# A nanobody against a NifU C-terminal domain-containing protein

A methionine on one of the target's helices lies in the middle of this binding site, its flexible, greasy side chain within reach of two nanobody loops. The target is a NIF system FeS cluster assembly NifU C-terminal domain-containing protein from Burkholderiaceae, and the sequence may represent just one domain. Every complex described here is a model, and every binding outcome is a prediction drawn from such models, not a measurement.

Target sequence: MSAQLDDFRRALTPTREGLEAAGFDFEVSEVEGRMKLKVIAGAGACEDCLVPKSLFRDMAVAEIREAGLPERDFDIVYPVDGRRS

Starting nanobody: QVQLVESGGGLVQAGGSLRLSCAASRRTFSFYNMAWFRQAPGKEREFVAKINAIGGTTTYGDSVKGRFTISRDKGKNTVYLQMDSLKPEDTAVYYCAAINVFLNSTDEELYRYWGQGTQVTVSS

Backbone model:
């Protein structure tokens, strides 16, 4: 069964809600066949509260699996990634 | 659908001990910070103890510090509350709760998942 991007967004609702409560926005998109999980800092976001990307990936995979969706490769982008020169 | 189930409550005499268990039905709870809260009759619900998913860091409410121990068995997806030196004022319904790993809080309003509670009664 082919899963659509919206199905993956729904499965990741627990992660999104946790990030939003910590002051972040969370975007899920697809780029060149890979899912991109982008974390965006809002005003007052606790950037030191973010977990290592490997743990974030394990969480996302577990949530997708529990929703009965096919596993996907994930690219995780944290706010600090875009601020490095 | 219920995702957290407490057990181990009961009647115990003051000075005694009890061990509460909280079983999570979903494996994804292994990524959550877990806590115990309690509510005595006619009182507000209060924080008892929490254990973080990362590092296993524990925090205790002042009234139970030194007497209660929270622990976690990730292999069995279970959180425990060991309660020693029990007092009549520990009488309450004890609730297991879970909060996303991105939140490190004792504020009950931030906890999204709750069990139905288990009664602990401490007689003098």
């Amino acid at each position: 069964m082919s899963a659509q991007l919206d199905d993956f967004r729904r499965a990741l609702t627990p992660t999104r809600e946790g990030l939003e409560a910590a002051g972040f926005d969370f975007e899920v998109s697809e780029v060149e066949g890979r899912m991109k999980l982008k974390v965006i800092a809002g005003a007052g976001a606790c950037e030191d509260c973010l977990v290592p990307k490997s743990l974030f990936r394990d969480m996302a995979v577990a949530e997708i699996r529990e929703a009965g969706l096919p596993e996907r490769d994930f690219d995780i982008v944290y706010p600090v990634d875009g601020r490095r020169s | 659908q219920v995702q957290l189930v407490e057990s181990g409550g009961g009647l115990v005499q003051a000075g005694g001990s009890l061990r509460l268990s909280c079983a999570a039905s979903r494996r994804t709870f292994s990524f959550y910070n877990m806590a115990w809260f309690r509510q005595a009759p006619g009182k507000e619900r209060e924080f008892v103890a929490k254990i973080n998913a990362i590092g296993g860091t524990t925090t205790y409410g002042d009234s139970v510090k030194g007497r209660f121990t929270i622990s976690r068995d990730k292999g069995k997806n279970t959180v425990y509350l060991q309660m020693d030196s029990l007092k009549p004022e520990d009488t309450a319904v004890y609730y297991c709760a879970a909060i996303n790993v991105f939140l490190n809080s004792t504020d009950e309003e931030l906890y999204r998942y709750w069990g139905q509670g288990t009664q602990v009664t401490v007689s003098s």

Numbering is sequential along each chain and follows no antibody scheme. The methionine is target M59, and the nanobody initially meets it with F31 from CDR1 and V101 and F102 from CDR3. Each mutant is made from, and compared with, the incumbent, the best design so far. Replacements are always in the nanobody.

## L103Y and R112N

In CDR3, L103 rests against target A21 and A22, while R112 forms a salt bridge with target E17. Replacing both sharply decreases predicted affinity, and the mutant has no reliable pose. Tyrosine may be too bulky here, and asparagine cannot supply arginine's charge, but their effects cannot be separated.

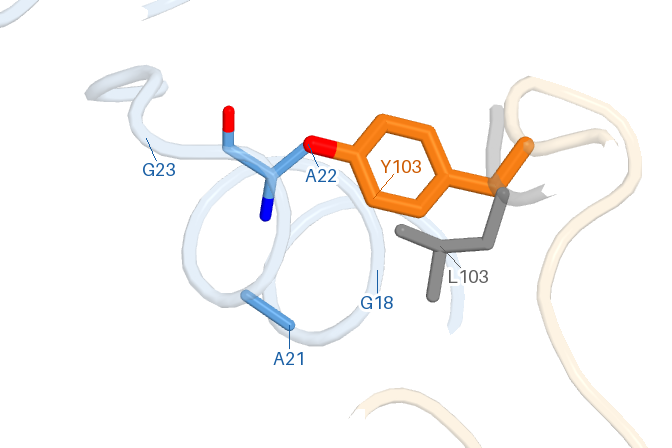
L103Y near target G18, A21 and A22, with the old side chain in gray, the new one in orange and target residues in blue. Here and below, any dashes link polar atoms that lie close in one sampled model; some don't hold up in repeat predictions, and the text doesn't count them.

## F102E and L103I

The F102 ring lies among target G18, L19, L50, V51, F56 and M59, and L103 still touches the two alanines. This mutant is a far poorer predicted binder, with no dependable placement. Putting a carboxylate among hydrophobic side chains is probably costly, although isoleucine's different shape may contribute.

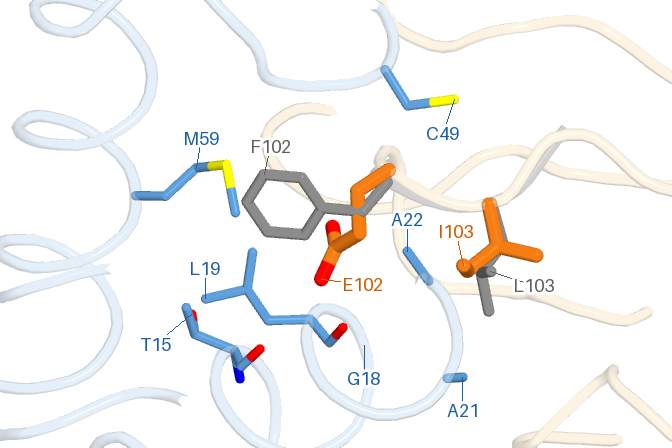
F102E and L103I, laid onto the incumbent's pose, near target L19, A21, A22 and M59.

## V101W and F102H

V101 touches target V51 and M59, beside the hydrophobic patch that holds F102. The two replacements are predicted to impair binding, and the pose becomes uncertain. Tryptophan may crowd a space that suits valine, while histidine offers a smaller, more polar ring than phenylalanine.

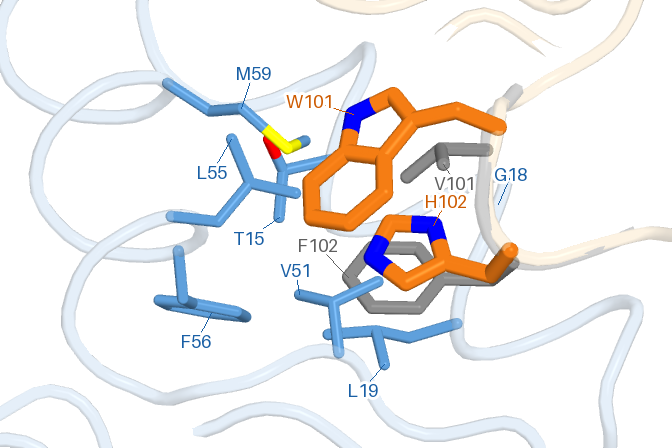
V101W and F102H, laid onto the incumbent's pose, near target L19, V51, F56 and M59.

## F31L and L103I

F31 covers target L55, D58 and M59, and L103 meets target A21 and A22. Predicted affinity decreases greatly, leaving no trustworthy pose to inspect. Both replacements remain hydrophobic, which suggests that shape matters at one or both positions.

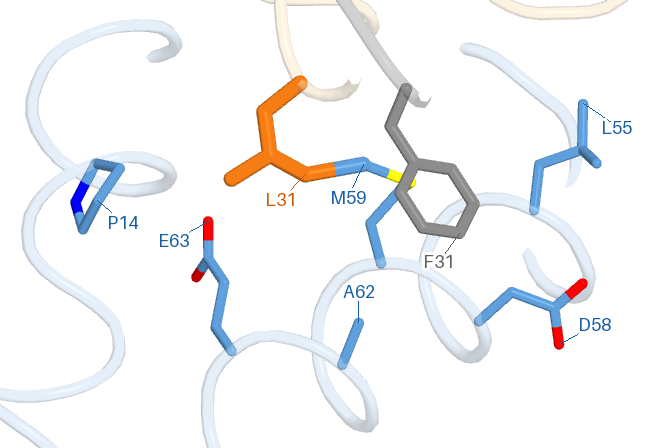
F31L beside target L55, D58, M59 and A62.

## N100D and E109S

N100 hydrogen-bonds to the backbone of target P14 and lies against target G18, whereas E109 has no stable contact. The mutant is a better predicted binder and becomes the incumbent, carrying both replacements forward.

D100 only grazes target P14 and G18, and S109 makes no lasting contact, but the nanobody's pose shifts. Its R27 takes over the salt bridge to target E66 from R26, T28 loses its hold on target A62 and E66, and F31 now lies on target A62, E63 and E66. In CDR3, L103 now meets target C49 and L50. The gain may come from this reseating, though neither replacement can be credited alone.

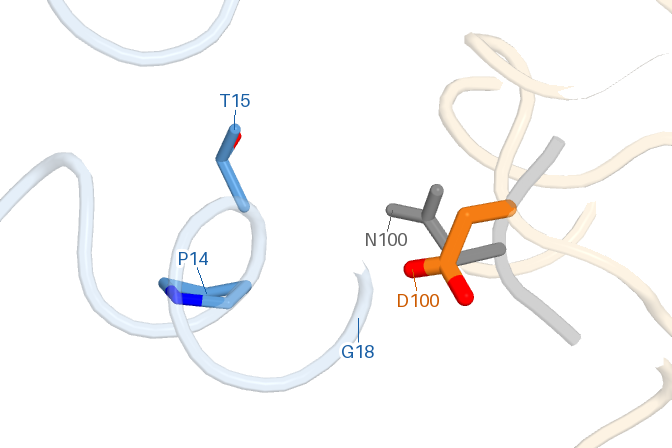
N100D near target P14, T15 and G18.

## F31V and S105K

F31 now spans target A62, E63 and E66, and S105 touches target C49. This pair is predicted to impair binding severely, and no convincing pose emerges. Valine, like leucine earlier, lacks the broad ring that can lie along a helix, and a long, charged lysine may also fit badly beside the cysteine.

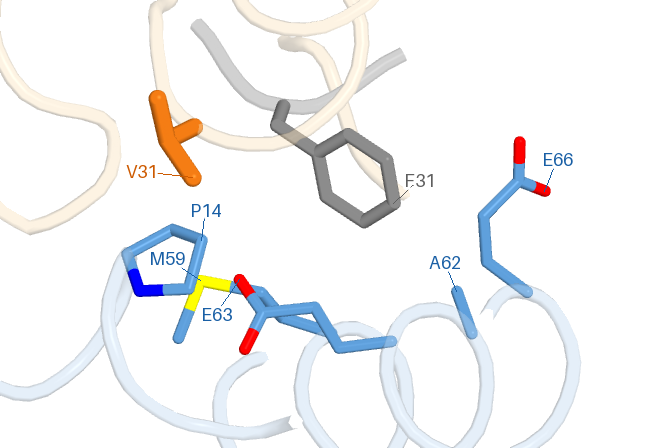
F31V beside target M59, A62, E63 and E66.

## F102Y and L103Y

In the shifted pose, F102 contacts target T15, G18, L19, F56 and M59, with a backbone-to-backbone hydrogen bond to target V51. L103 sits against target C49 and L50. With tyrosine at both positions, predicted affinity decreases steeply and the placement is unreliable. The added bulk and hydroxyls may be hard to accommodate on this largely nonpolar surface.

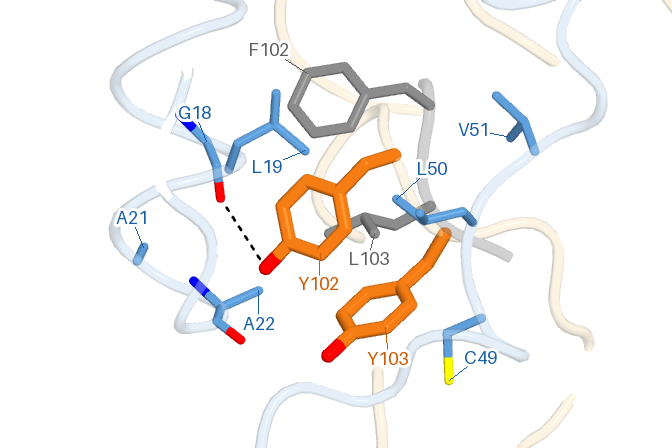
F102Y and L103Y among target G18, L19, A22, C49, L50 and V51.

## F102L and D107S

F102 occupies its hydrophobic patch, while D107 has no consistent contact with the target. The result is a much poorer predicted binder without a credible pose. Leucine may fill the space less well than a flat ring, though D107S could also disturb the loop indirectly.

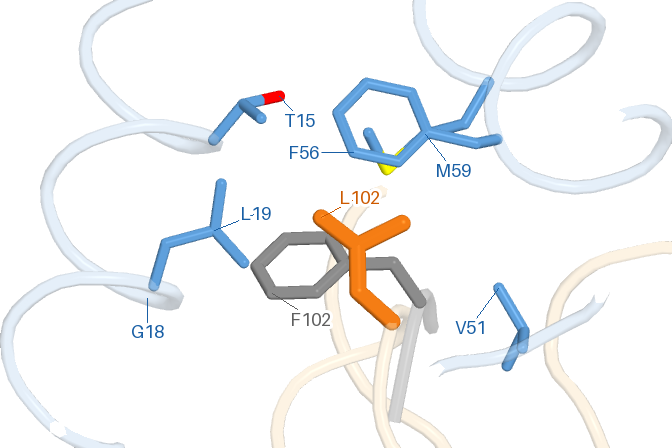
F102L among target T15, L19, F56 and M59.

## L103F and R112H

L103 lies on target C49 and L50, and R112 now rests on target G18 and A21. Predicted affinity again decreases greatly, and the model cannot settle the nanobody's position. Phenylalanine lacks tyrosine's hydroxyl, so bulk is a plausible problem at 103, but losing the arginine could also explain the result.

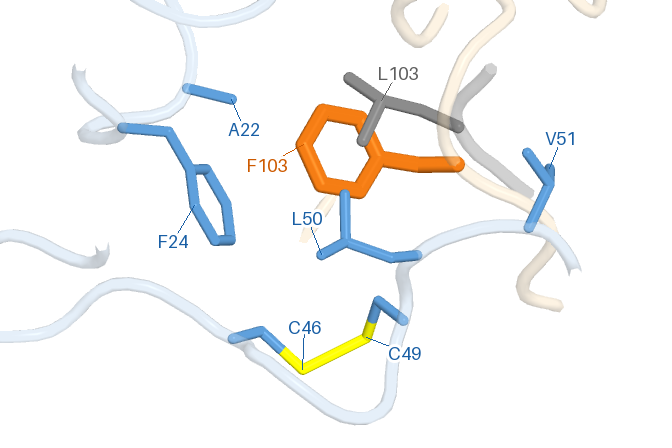
L103F near target A22, F24, C49 and L50.

## T28S and A53G

Neither T28 in CDR1 nor A53 in CDR2 has a steady target contact in the incumbent. Trimming both is predicted to improve binding, so this mutant becomes the incumbent.

S28 and G53 make no lasting contacts either. Elsewhere, nanobody R27 gains contact with target P14, while nanobody L110 loses its packing against target C49. Smaller residues might let the loops settle differently, but the contacts offer no clear explanation.

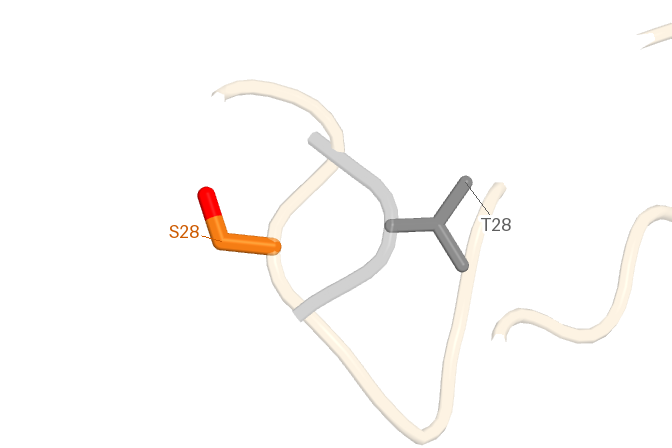
T28S, with no target residue close enough to be drawn.

## G55D and I99L

G55 in CDR2 and I99 in CDR3 both lack stable contacts with the target. Predicted affinity increases, and both replacements pass into the new incumbent.

Nanobody D55 just brushes target L55, and L99 has no steady partner. The neighboring nanobody I54, however, gains contacts with target D58 and M59. Better positioning of this isoleucine may account for the gain, whichever replacement brings it about.

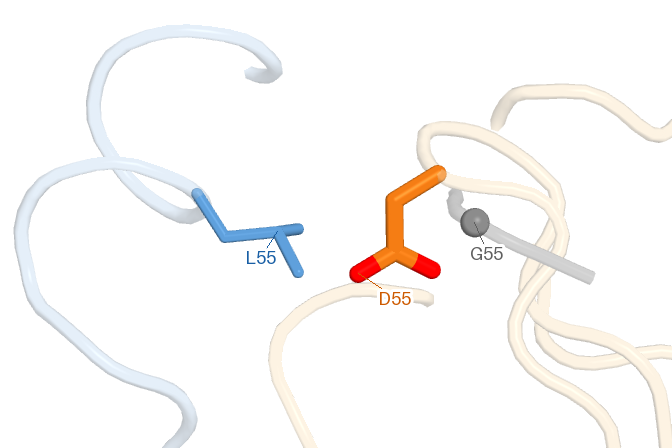
Nanobody G55D beside target L55.

## I54E and N104D

I54 now lies across target L55, D58 and M59, and N104 makes a backbone-to-backbone hydrogen bond with target C49. The mutant is a poorer predicted binder.

D104 keeps the backbone bond, and nanobody R27 gains a salt bridge to target E66, but E54 holds no steady contact. Glutamate probably suits neither the hydrophobic side chains nor the negative charge of target D58, though N104D may share responsibility.

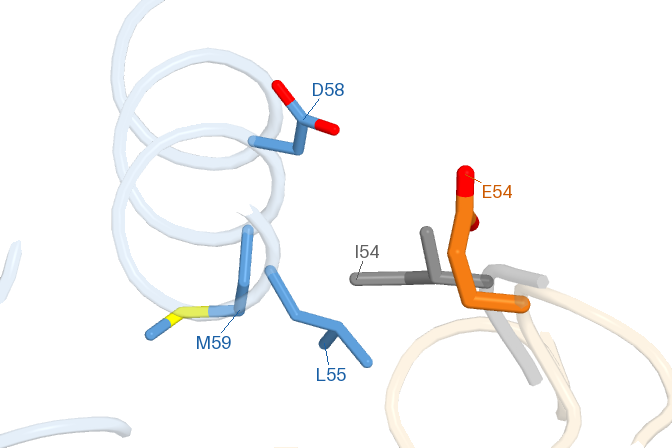
I54E near target L55, D58 and M59.

## D55W and N104V

Nanobody D55 has only a glancing contact with target L55, and N104 bonds to target C49 through its backbone. Together, the replacements are predicted to impair binding.

W55 nevertheless packs against target S54 and L55 and hydrogen-bonds to target D58. V104 keeps the backbone bond and adds packing on target C49. These contacts do not explain the loss, and they show that a busier interface need not be predicted to bind better.

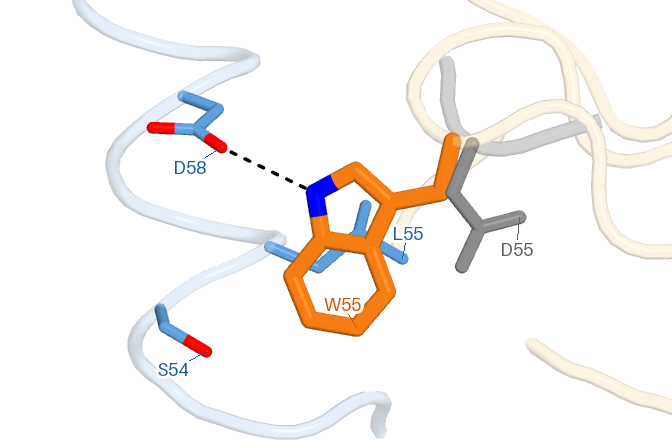
Nanobody D55W beside target S54, L55 and D58.

## F102Y and R112K

F102 sits in its usual patch, while R112 now only skims target P14, E17, G18 and A21. Predicted affinity decreases sharply.

Y102 retains the phenylalanine's contacts and adds hydrogen bonds to the backbone of target T15 and L19, while K112 just grazes target G18. The new bonds may not repay the cost of removing the hydroxyl from water. That would fit the earlier F102Y mutant, although R112K is not excluded as a cause.

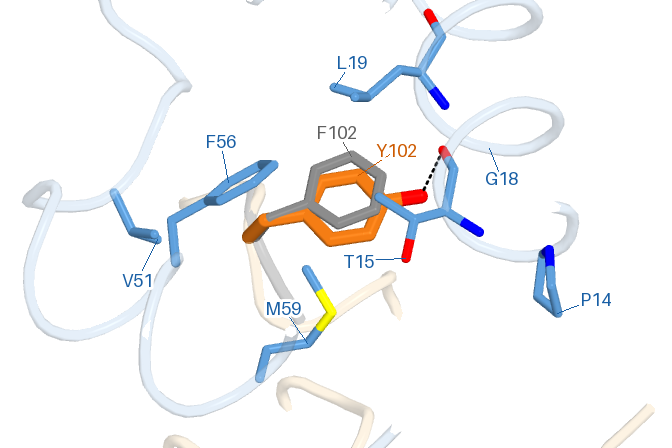
F102Y among target T15, G18, L19, F56 and M59.

## I54L and L110M

I54 contacts target L55, D58 and M59, and L110 lightly touches target A22 and C49. Predicted affinity is essentially unchanged, so the incumbent stays.

L54 keeps the same partners, M110 packs against target C49, and nanobody D55 settles onto target L55. Position 54 appears to accept either of these similarly sized aliphatic side chains.

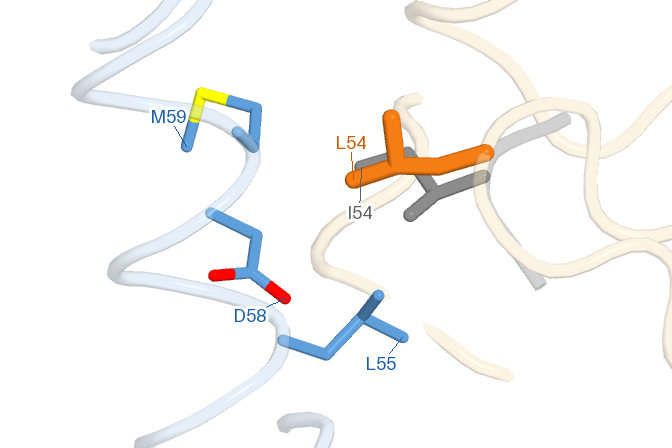
I54L against target L55, D58 and M59.

## D55W and F102G

Nanobody D55 brushes target L55, and F102 fills the patch around target L19, F56 and M59. This mutant is a far poorer predicted binder.

W55 makes the same contacts as before, but G102 keeps only the backbone bond to target V51. Among other adjustments, nanobody V101 reaches target T15, I54 loses target D58, and R27 exchanges target P14 and E63 for E66. The drop exceeds that of the other D55W mutant, which points toward the missing ring as a major cause.

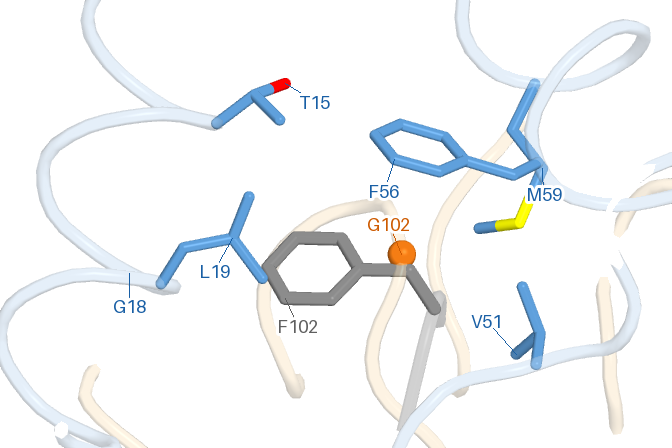
F102G among target T15, L19, V51, F56 and M59.

## N52H and F102N

N52 in CDR2 makes slight contact with target L55, and F102 has its full set of partners. The pair is predicted to impair binding greatly.

H52 only grazes target V51 and L55. N102 keeps the backbone bond and touches target L19 and F56, but loses T15, G18 and M59. Small gains by nanobody R27, D100 and L110 accompany I54's loss of target D58. A short, polar amide probably leaves the hydrophobic patch underfilled.

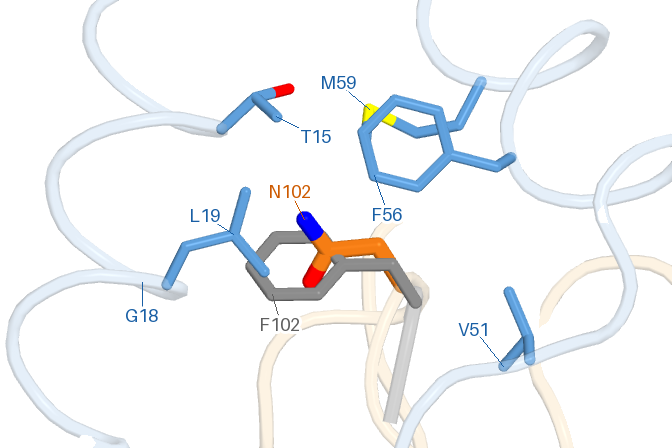
F102N among target T15, L19, F56 and M59.

## The resulting design

The best design overall is the incumbent established by G55D and I99L, which also carries N100D, E109S, T28S and A53G. It is a far better predicted binder than the starting nanobody, and its interface is modeled with confidence.

Final nanobody: QVQLVESGGGLVQAGGSLRLSCAASRRSFSFYNMAWFRQAPGKEREFVAKINGIDGTTTYGDSVKGRFTISRDKGKNTVYLQMDSLKPEDTAVYYCAALDVFLNSTDESLYRYWGQGTQVTVSS

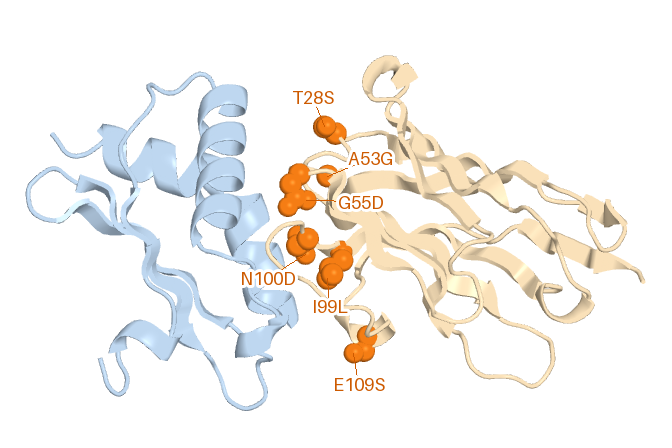
The whole final complex, with the target in pale blue, the nanobody in pale orange and side chains that differ from the start as orange spheres.

## What this target wants from a binder

The predictions favor phenylalanine at nanobody position 102, set against target T15, G18, L19, F56 and M59. Every mutant that changes it fares worse, whether the substitute is smaller, charged, polar or another aromatic. Around it, they favor a compact V101 on target M59, leucine at 103 against target C49, and a CDR3 backbone placed so that positions 102 and 104 bond to target V51 and C49.

Outside CDR3, the preferred arrangement has the F31 ring along target A62, E63 and E66, and isoleucine or leucine at 54 over target L55, D58 and M59. Nanobody R27 adds packing on target P14 and a salt bridge to E63.

The predictions discourage acidic side chains at 54 and 102, aromatics or isoleucine at 103, and smaller residues at 31. Mutants that replace R112 also fare badly, despite its light final contact. Because all replacements come in pairs, these preferences remain inferences. The predicted gains come from modest changes at the margins, which suggests keeping the hydrophobic core and adjusting the loop residues that position it.